Side-chain substitutions in a nanobody against a COQ10 START domain protein

The target was the coenzyme Q-binding protein COQ10 START domain-containing protein from Vulcanisaeta.

Target sequence: MPILSIEFTVSREVDPRRLDRVWQVLSDVEAMPRYWRGHREVEIVSRDGNAYLVKIKFAFSGPNNRGIARIEIHNADRLVLINYLEGPIRGYVRNYINGNLLISQWSIRISPLFLIIKPWIRKHFMNGAGNALVRILNEET

Starting nanobody, numbered sequentially along the chain: EVQLVESGGGLVQAGGSLRLSCVASGITLDDFSMAWYRQPPGNERDWVATIIGILTQYADSVKGRFTVSRDNAKNTLYLQMNSLEPEDTATYYCWDDFQEIWGQGTLVTVSS

The predicted pose of the binder on its target:
Amino acid sequence: MPILSIEFTVSREVDPRRLDRVWQVLSDVEAMPRYWRGHREVEIVSRDGNAYLVKIKFAFSGPNNRGIARIEIHNADRLVLINYLEGPIRGYVRNYINGNLLISQWSIRISPLFLIIKPWIRKHFMNGAGNALVRILNEET
Amino acid sequence: EVQLVESGGGLVQAGGSLRLSCVASGITLDDFSMAWYRQPPGNERDWVATIIGILTQYADSVKGRFTVSRDNAKNTLYLQMNSLEPEDTATYYCWDDFQEIWGQGTLVTVSS
Repeated sequence: MPILSIEFTVSREVDPRRLDRVWQVLSDVEAMPRYWRGHREVEIVSRDGNAYLVKIKFAFSGPNNRGIARIEIHNADRLVLINYLEGPIRGYVRNYINGNLLISQWSIRISPLFLIIKPWIRKHFMNGAGNALVRILNEET
Repeated sequence: EVQLVESGGGLVQAGGSLRLSCVASGITLDDFSMAWYRQPPGNERDWVATIIGILTQYADSVKGRFTVSRDNAKNTLYLQMNSLEPEDTATYYCWDDFQEIWGQGTLVTVSS
């Protein structure tokens, strides 16, 4: 149902001289909580080549803050695909480099429990994604 | 510098009430998630209540007795605790999900 859907794209320009480094940072699954702070904890459960099954603890507090995702690293396309399989959000996020742009494209559905706060959640995810891109570009955190 | 400072704890008899406050400084509280946690003596921190915008959620052990609220004009998160029980004895902490910071805590002791 589109009423549960949240879709947006955020992007930042990348210094062309840093594209390879930015890709290294973006594609490092274990470092994800350092930059994507809405993902408080990321635990790799299993790995099959460039595909990871992970348990995620999301930043918000409460009993419904855990989920399962599949993360795929597509090196040729410089794309990290996250499929949220179980938890407070479902759907996918595409984090990729296209030309000199670092892009985070979100297409997710929220749990019906959170429908009344959808505008706050959308704002949170957009701001969080934007901040994550900045952190990745700075590689300081 | 960002700080959260809890207050309002103290000694109260079972059945009594207390209102805890958590004042934020160095930031303006926004619409996003804040929470109360508590740490009973010798135990780990347990989640108590969360407020996300206007949505509130509570641990089963406090439902109907505790109410979380927020006054953004005063930069303050509140926890109203009614019908207190000795099991509610703990140090209470506020937590800001966006800033990822804890307050220093305020001790609540409920005597039988």

All structures were predicted, and the binding outcomes were computed from their interfaces rather than measured.

The first trial made the substitution Phe98Asp in the binder's CDR3, and predicted association with the target was strongly favored over the starting sequence. The phenylalanine had made no consistent contact, and the aspartate only grazed target His124. Elsewhere, binder Ser33 and Ile52 came against target Phe60 and binder Gln57 against target Pro63, while binder Asp31 left target Trp120. Replacing an unused aromatic group with a small charged one may have let the loops settle better. This variant became the parent sequence.

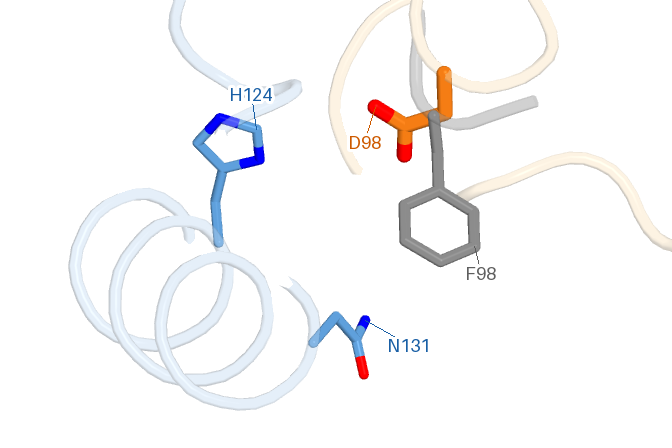
Phe98Asp near target His124 and Asn131, with the old side chain gray, the new one orange and target residues blue. These views use one predicted model apiece and draw its polar contacts as dashes; a bond that most other predictions lack is treated as absent in the text.

The second trial changed the neighboring residue, Asp97Phe. The expected effect on affinity was severely detrimental, and no reliable complex was modelled. In the parent sequence, Asp97 formed a salt bridge and a backbone hydrogen bond with target Arg40, lay against target Ala59 and Phe60, and hydrogen-bonded to the backbone and side chain of target Ser61. A phenyl ring offers neither charge nor hydrogen-bond acceptors, and probably could not serve this polar site.

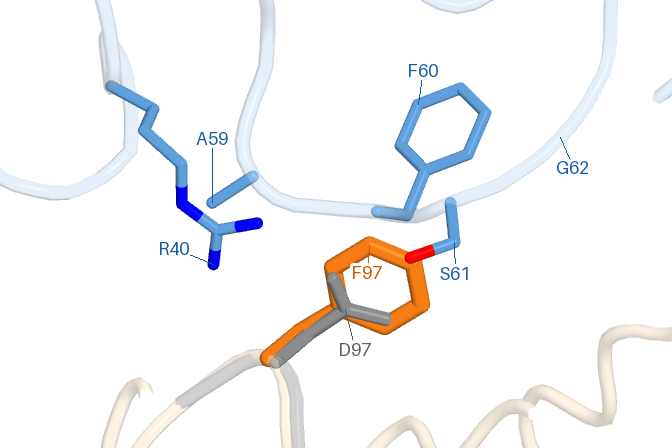
Asp97Phe, laid onto the parent pose, with target Arg40 and Ala59 through Gly62.

With Asp97Ser in the third trial, predicted target engagement fell far below that of the parent sequence, again without a dependable docking arrangement. Serine is small and polar, so bulk alone could not explain the previous result. The site apparently needed the reach and charge of a carboxylate to link target Arg40 and Ser61.

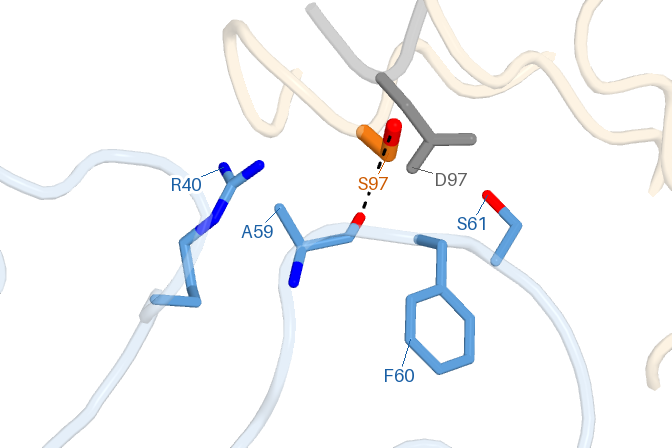
Asp97Ser with target Arg40, Ala59, Phe60 and Ser61.

In terms of predicted binding, the fourth trial, Glu100Gln in CDR3, was a large step backward, leaving the binder's placement uncertain. Glu100 had only brushed target Arg40, too little contact to explain the loss. Since glutamine keeps the shape but removes the charge, longer-range attraction to target Arg37 and Arg40 may have mattered.

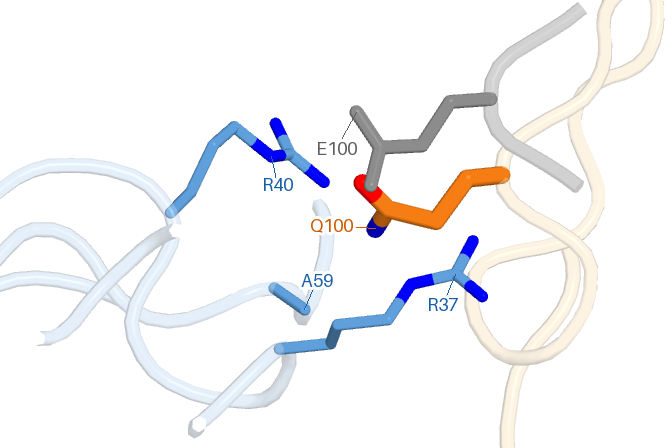
Glu100Gln with target Arg37, Arg40 and Ala59.

The fifth trial combined Phe32Glu, Ile52Asn, Asp97Asn and Glu100Lys. The complex was predicted to form much less readily, and no convincing structure emerged. In CDR1, Phe32 had rested on target Trp120, Ile121 and His124, and in CDR2, Ile52 had met target Phe60 and Ile117. The substitutions made both hydrophobic residues polar, neutralized one CDR3 acid and reversed the charge of another. Any of them could have contributed.

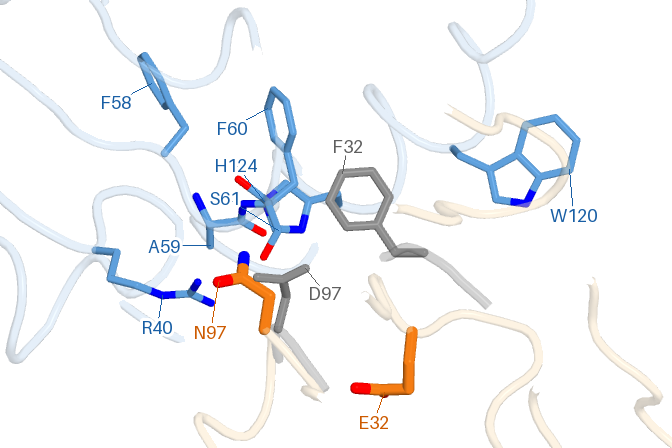
Asp97Asn and Phe32Glu, laid onto the parent pose, with target Arg40, Phe58 through Ser61, Trp120 and His124.

For the binder carrying Gly53Val in CDR2, the sixth trial, modelled association was favored over the parent sequence. Glycine had scarcely reached target Trp120, whereas valine nestled against both that helix residue and Ile117 in the adjoining target loop. The added nonpolar surface seemingly outweighed the contacts lost between binder Ile54 and target Trp120 and between binder Gln57 and target Pro63. Val53 was carried forward.

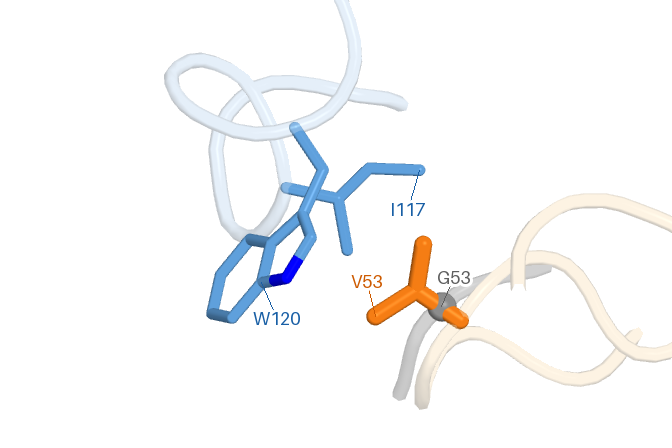
Gly53Val with target Ile117 and Trp120.

The seventh trial, Ile52Leu, had a detrimental effect on predicted affinity. Leucine kept the contacts with target Phe60 and Ile117 and added target Trp120, but binder Leu55 lost touch with target Ile116. The two isomers differ in where they branch, so a change of shape may have disturbed the neighboring packing.

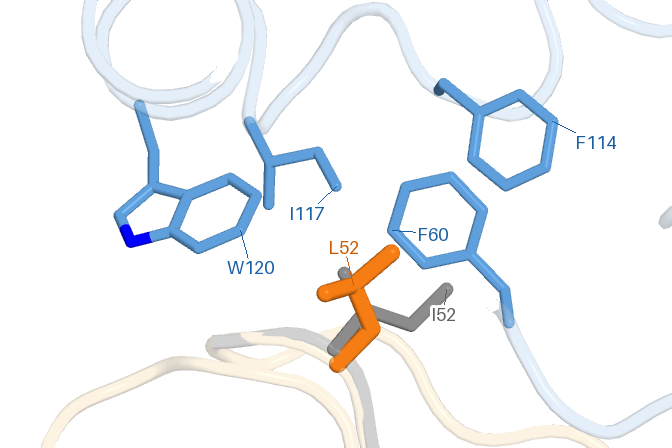
Ile52Leu with target Phe60, Phe114, Ile117 and Trp120.

The eighth trial brought together Phe32Ile, Ser33Gly, Val53Pro and Asp97Ser. Computed engagement was greatly reduced, with no trustworthy binding mode. Asp97Ser had already been damaging alone and might have sufficed. The effects of removing the ring at 32, trimming the lightly engaged Ser33 and constraining the backbone at 53 could not be separated.

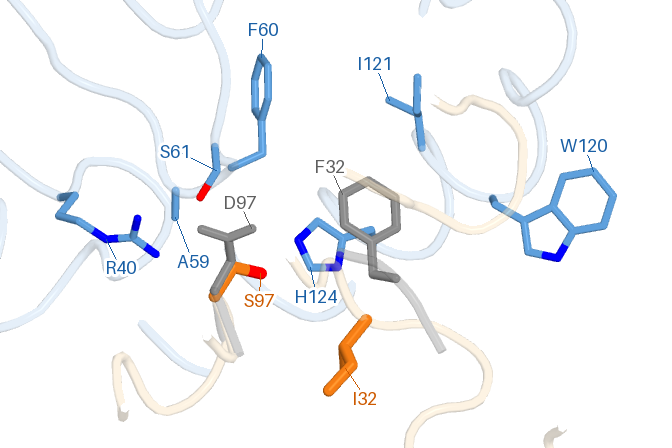
Asp97Ser and Phe32Ile, laid onto the parent pose, with target Arg40, Ala59 through Ser61, Trp120, Ile121 and His124.

Gln57Trp in CDR2, the ninth trial, was neither a clear gain nor a clear loss in predicted binding. Glutamine had skimmed target Ser61 and Asn64. Tryptophan instead leaned on target Phe114, while binder Asp97 lost its packing against target Ser61. These changes may have offset each other, and the parent sequence was kept.

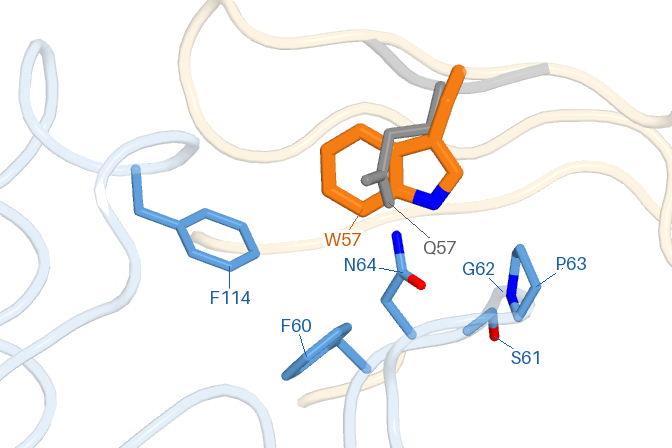
Gln57Trp with target Phe60 through Asn64 and Phe114.

With Leu55Ser in the tenth trial, the complex was expected to form far less readily, and the binder found no well-defined position. This CDR2 leucine had covered target Phe114, Ile116 and Ile117. A short hydroxyl side chain presumably left that hydrophobic loop without a suitable partner.

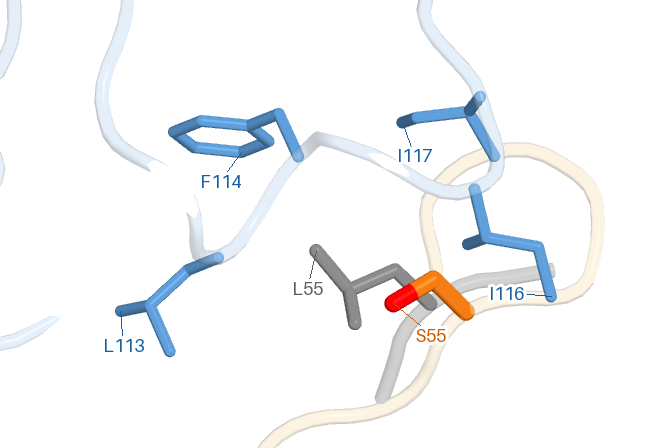
Leu55Ser with target Leu113, Phe114, Ile116 and Ile117.

The eleventh trial introduced Phe32Pro, Ile54Leu, Asp98Glu and Glu100Thr, and predicted association was strongly disfavored. Proline gave up the binder's contacts from position 32 to target Trp120, Ile121 and His124, although binder Ile52 now reached Trp120. Position 54 stayed marginal and position 98 unengaged. Threonine lay against target Arg40 but lacked the salt bridge that Glu100 made with target Arg37 in this parent, and binder Asp97 lost its salt bridge to Arg40. Both aromatic packing and charge pairing suffered, so no single cause could be assigned.

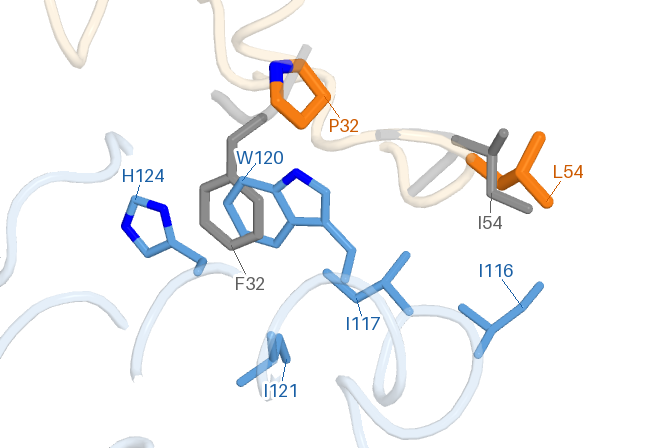
Phe32Pro and Ile54Leu with target Ile116, Ile117, Trp120, Ile121 and His124.

The twelfth trial, Ser33Asn in CDR1, was beneficial to predicted affinity. Serine had made only glancing contact with target Phe60 and Ser61. The longer asparagine hydrogen-bonded to the backbone of target Ala59 and touched target Trp120, plausibly helping to fix CDR1 in place. Binder Asp31 and Ile52 also met Trp120, and binder Glu100 met target Arg40. In exchange, binder Phe32 left target Ile121 and His124, and binder Val53 left target Ile117. The variant became the parent sequence.

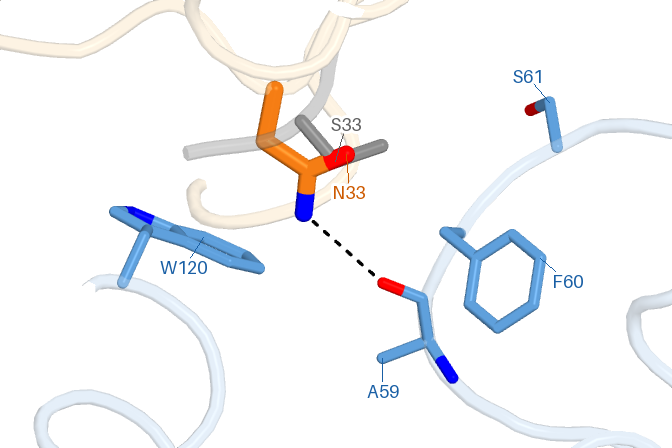
Ser33Asn with target Ala59, Phe60, Ser61 and Trp120.

The thirteenth trial repeated Gln57Trp on this new parent sequence, and modelled engagement was comparable with and without it. Where glutamine had grazed target Asn64 and Phe114, the indole lay against target Phe60 and Phe114, and binder Val53 regained target Ile117. The contacts did not explain the lack of benefit, and the substitution was not kept.

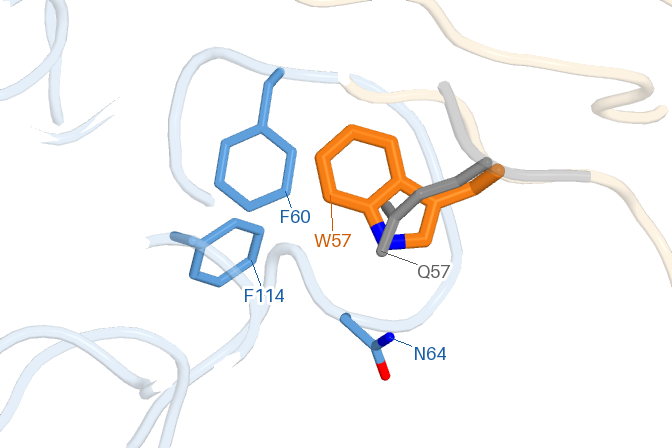
Gln57Trp with target Phe60, Asn64 and Phe114.

The fourteenth trial returned to Ile52Leu, which was a major setback in predicted binding and gave no reliable complex. Ile52 by then sat among target Phe60, Ile117 and Trp120. Its surroundings may have become tighter, making the altered branching more costly than before.

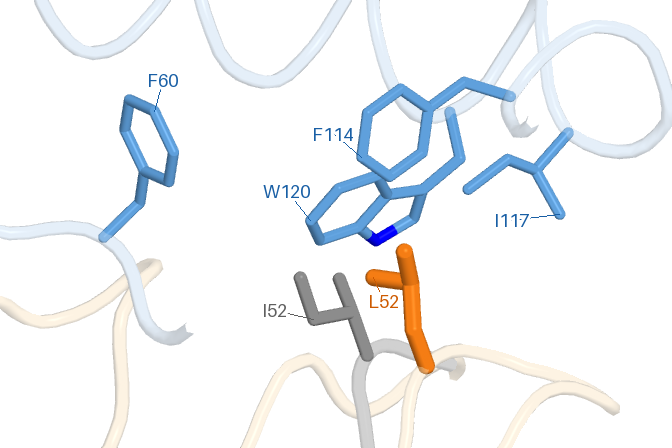
Ile52Leu with target Phe60, Phe114, Ile117 and Trp120.

With Asn33Tyr in the fifteenth trial, the complex was predicted to form much less readily. Tyrosine reached target Phe60, Trp120 and His124 but forfeited the hydrogen bond to the backbone of target Ala59. Binder Asp97 also lost its backbone hydrogen bond to target Arg40 and its contact with Ala59. The large ring seemed to gain aromatic packing at the expense of the neighboring polar network.

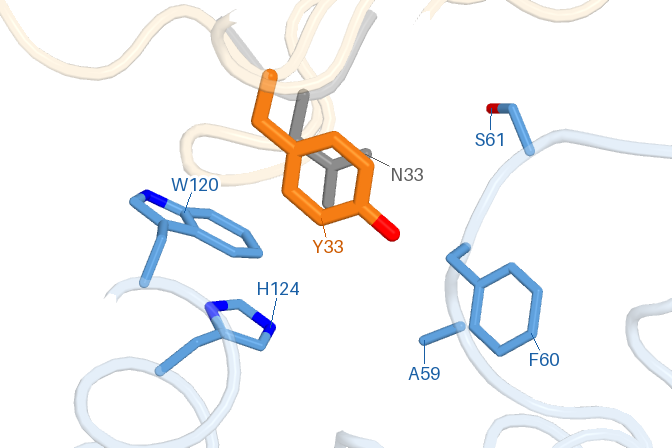
Asn33Tyr with target Ala59, Phe60, Ser61, Trp120 and His124.

For Ile52Arg, the sixteenth trial, computed association was heavily disfavored, and the binder could not be placed with confidence. A long, charged side chain was probably ill suited to the nonpolar space bounded by target Phe60, Ile117 and Trp120.

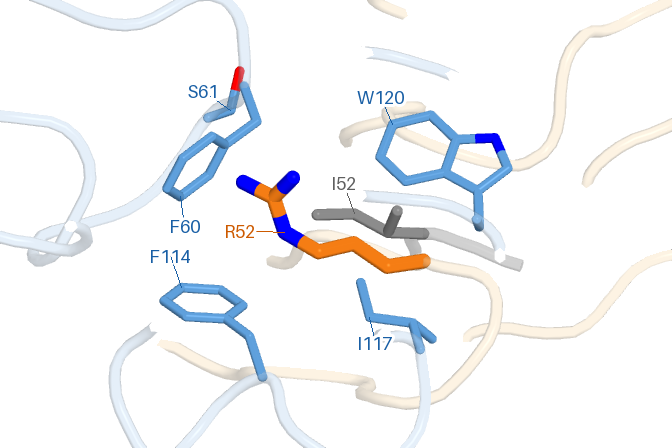
Ile52Arg, laid onto the parent pose, with target Phe60, Ser61, Phe114, Ile117 and Trp120.

The seventeenth trial, Ile52Pro, was sharply detrimental to expected affinity and also left the docking unresolved. Proline is nonpolar, but it is shorter than isoleucine and restricts the backbone. Together with the leucine results, this suggested that the site required a particular shape as well as hydrophobicity.

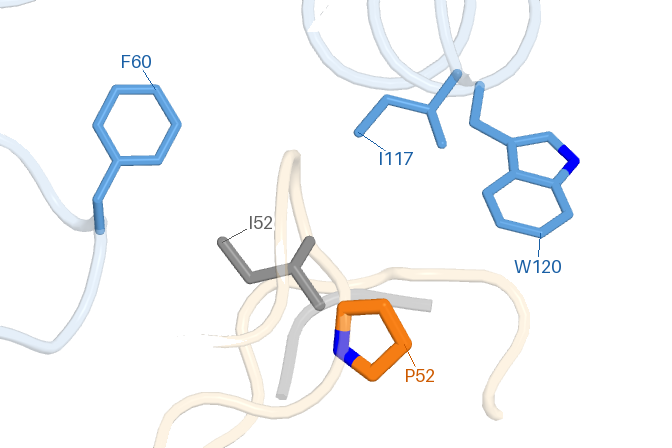
Ile52Pro with target Phe60, Ile117 and Trp120.

The eighteenth trial combined Asp31Leu, Ile54Val, Leu55Ile and Gln57Trp, and predicted engagement improved over the parent sequence. Leu31 dropped the aspartate's contact with target Trp120, and Val54 only skimmed target Ile116, which isoleucine had rested on, and Ile117. Ile55 preserved the coverage of target Phe114, Ile116 and Ile117. Trp57, replacing a loosely engaged glutamine, lay against target Phe60 and Phe114 and hydrogen-bonded to the backbone of target Ser61. Binder Phe32 gained contact with Trp120 as binder Asn33 lost it, binder Val53 regained Ile117, and binder Asp98 hydrogen-bonded to target His124. Because Gln57Trp alone had twice made little difference, the gain could be credited only to the set, which was kept.

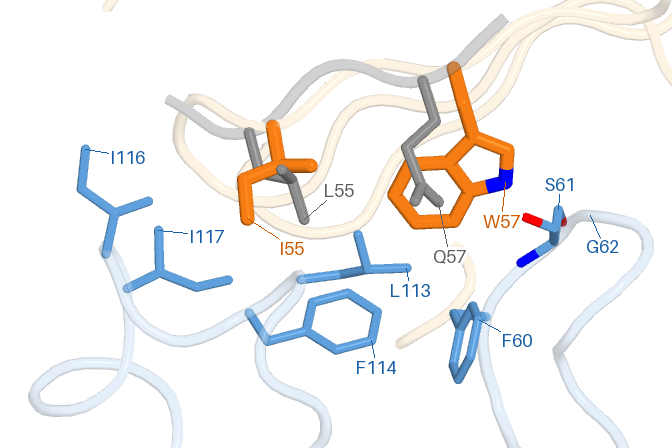
Leu55Ile and Gln57Trp with target Phe60 through Gly62, Leu113, Phe114, Ile116 and Ile117.

That variant was the best overall, with a confidently modelled interface and far better predicted binding than the starting nanobody. It carried Asp31Leu, Ser33Asn, Gly53Val, Ile54Val, Leu55Ile, Gln57Trp and Phe98Asp.

Final sequence: EVQLVESGGGLVQAGGSLRLSCVASGITLDLFNMAWYRQPPGNERDWVATIIVVITWYADSVKGRFTVSRDNAKNTLYLQMNSLEPEDTATYYCWDDDQEIWGQGTLVTVSS

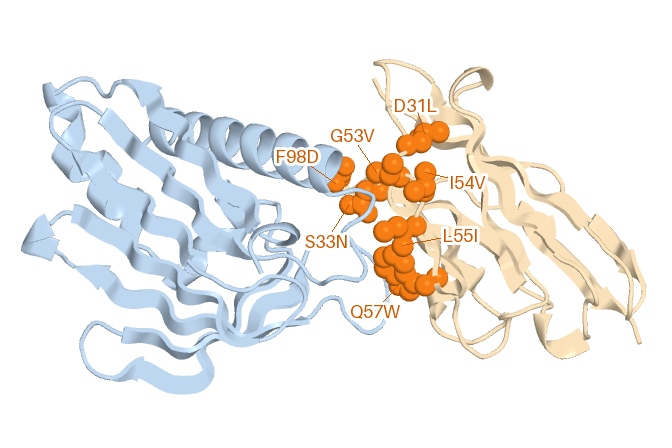
The final complex, with the target pale blue, the binder pale orange and side chains that differ from the start as orange spheres.

For this target, the predictions favored a polar anchor beside a closely fitted hydrophobic patch. On the polar side, they favored binder Asp97 linking target Arg40 and Ser61, Glu100 near the target arginines, Asn33 bonded to the backbone of target Ala59, and aspartate over phenylalanine at 98. The binder's framework-side residues Tyr37, Trp47 and Thr50 also held the target loop from Ser61 to Pro63, although they were never varied.

On the nonpolar side, the predictions favored isoleucine specifically at binder position 52, valine at 53 and leucine or isoleucine at 55, together covering target Phe60, Phe114, Ile116, Ile117 and Trp120. Binder Phe32 lay against Trp120 but was changed only in combinations, and Trp57 was tolerated without helping by itself. The predictions disfavored removing the charge at 97 or 100, reshaping or charging position 52, placing a small polar residue at 55, and putting a bulky ring at 33, even where the replacement touched more of the target.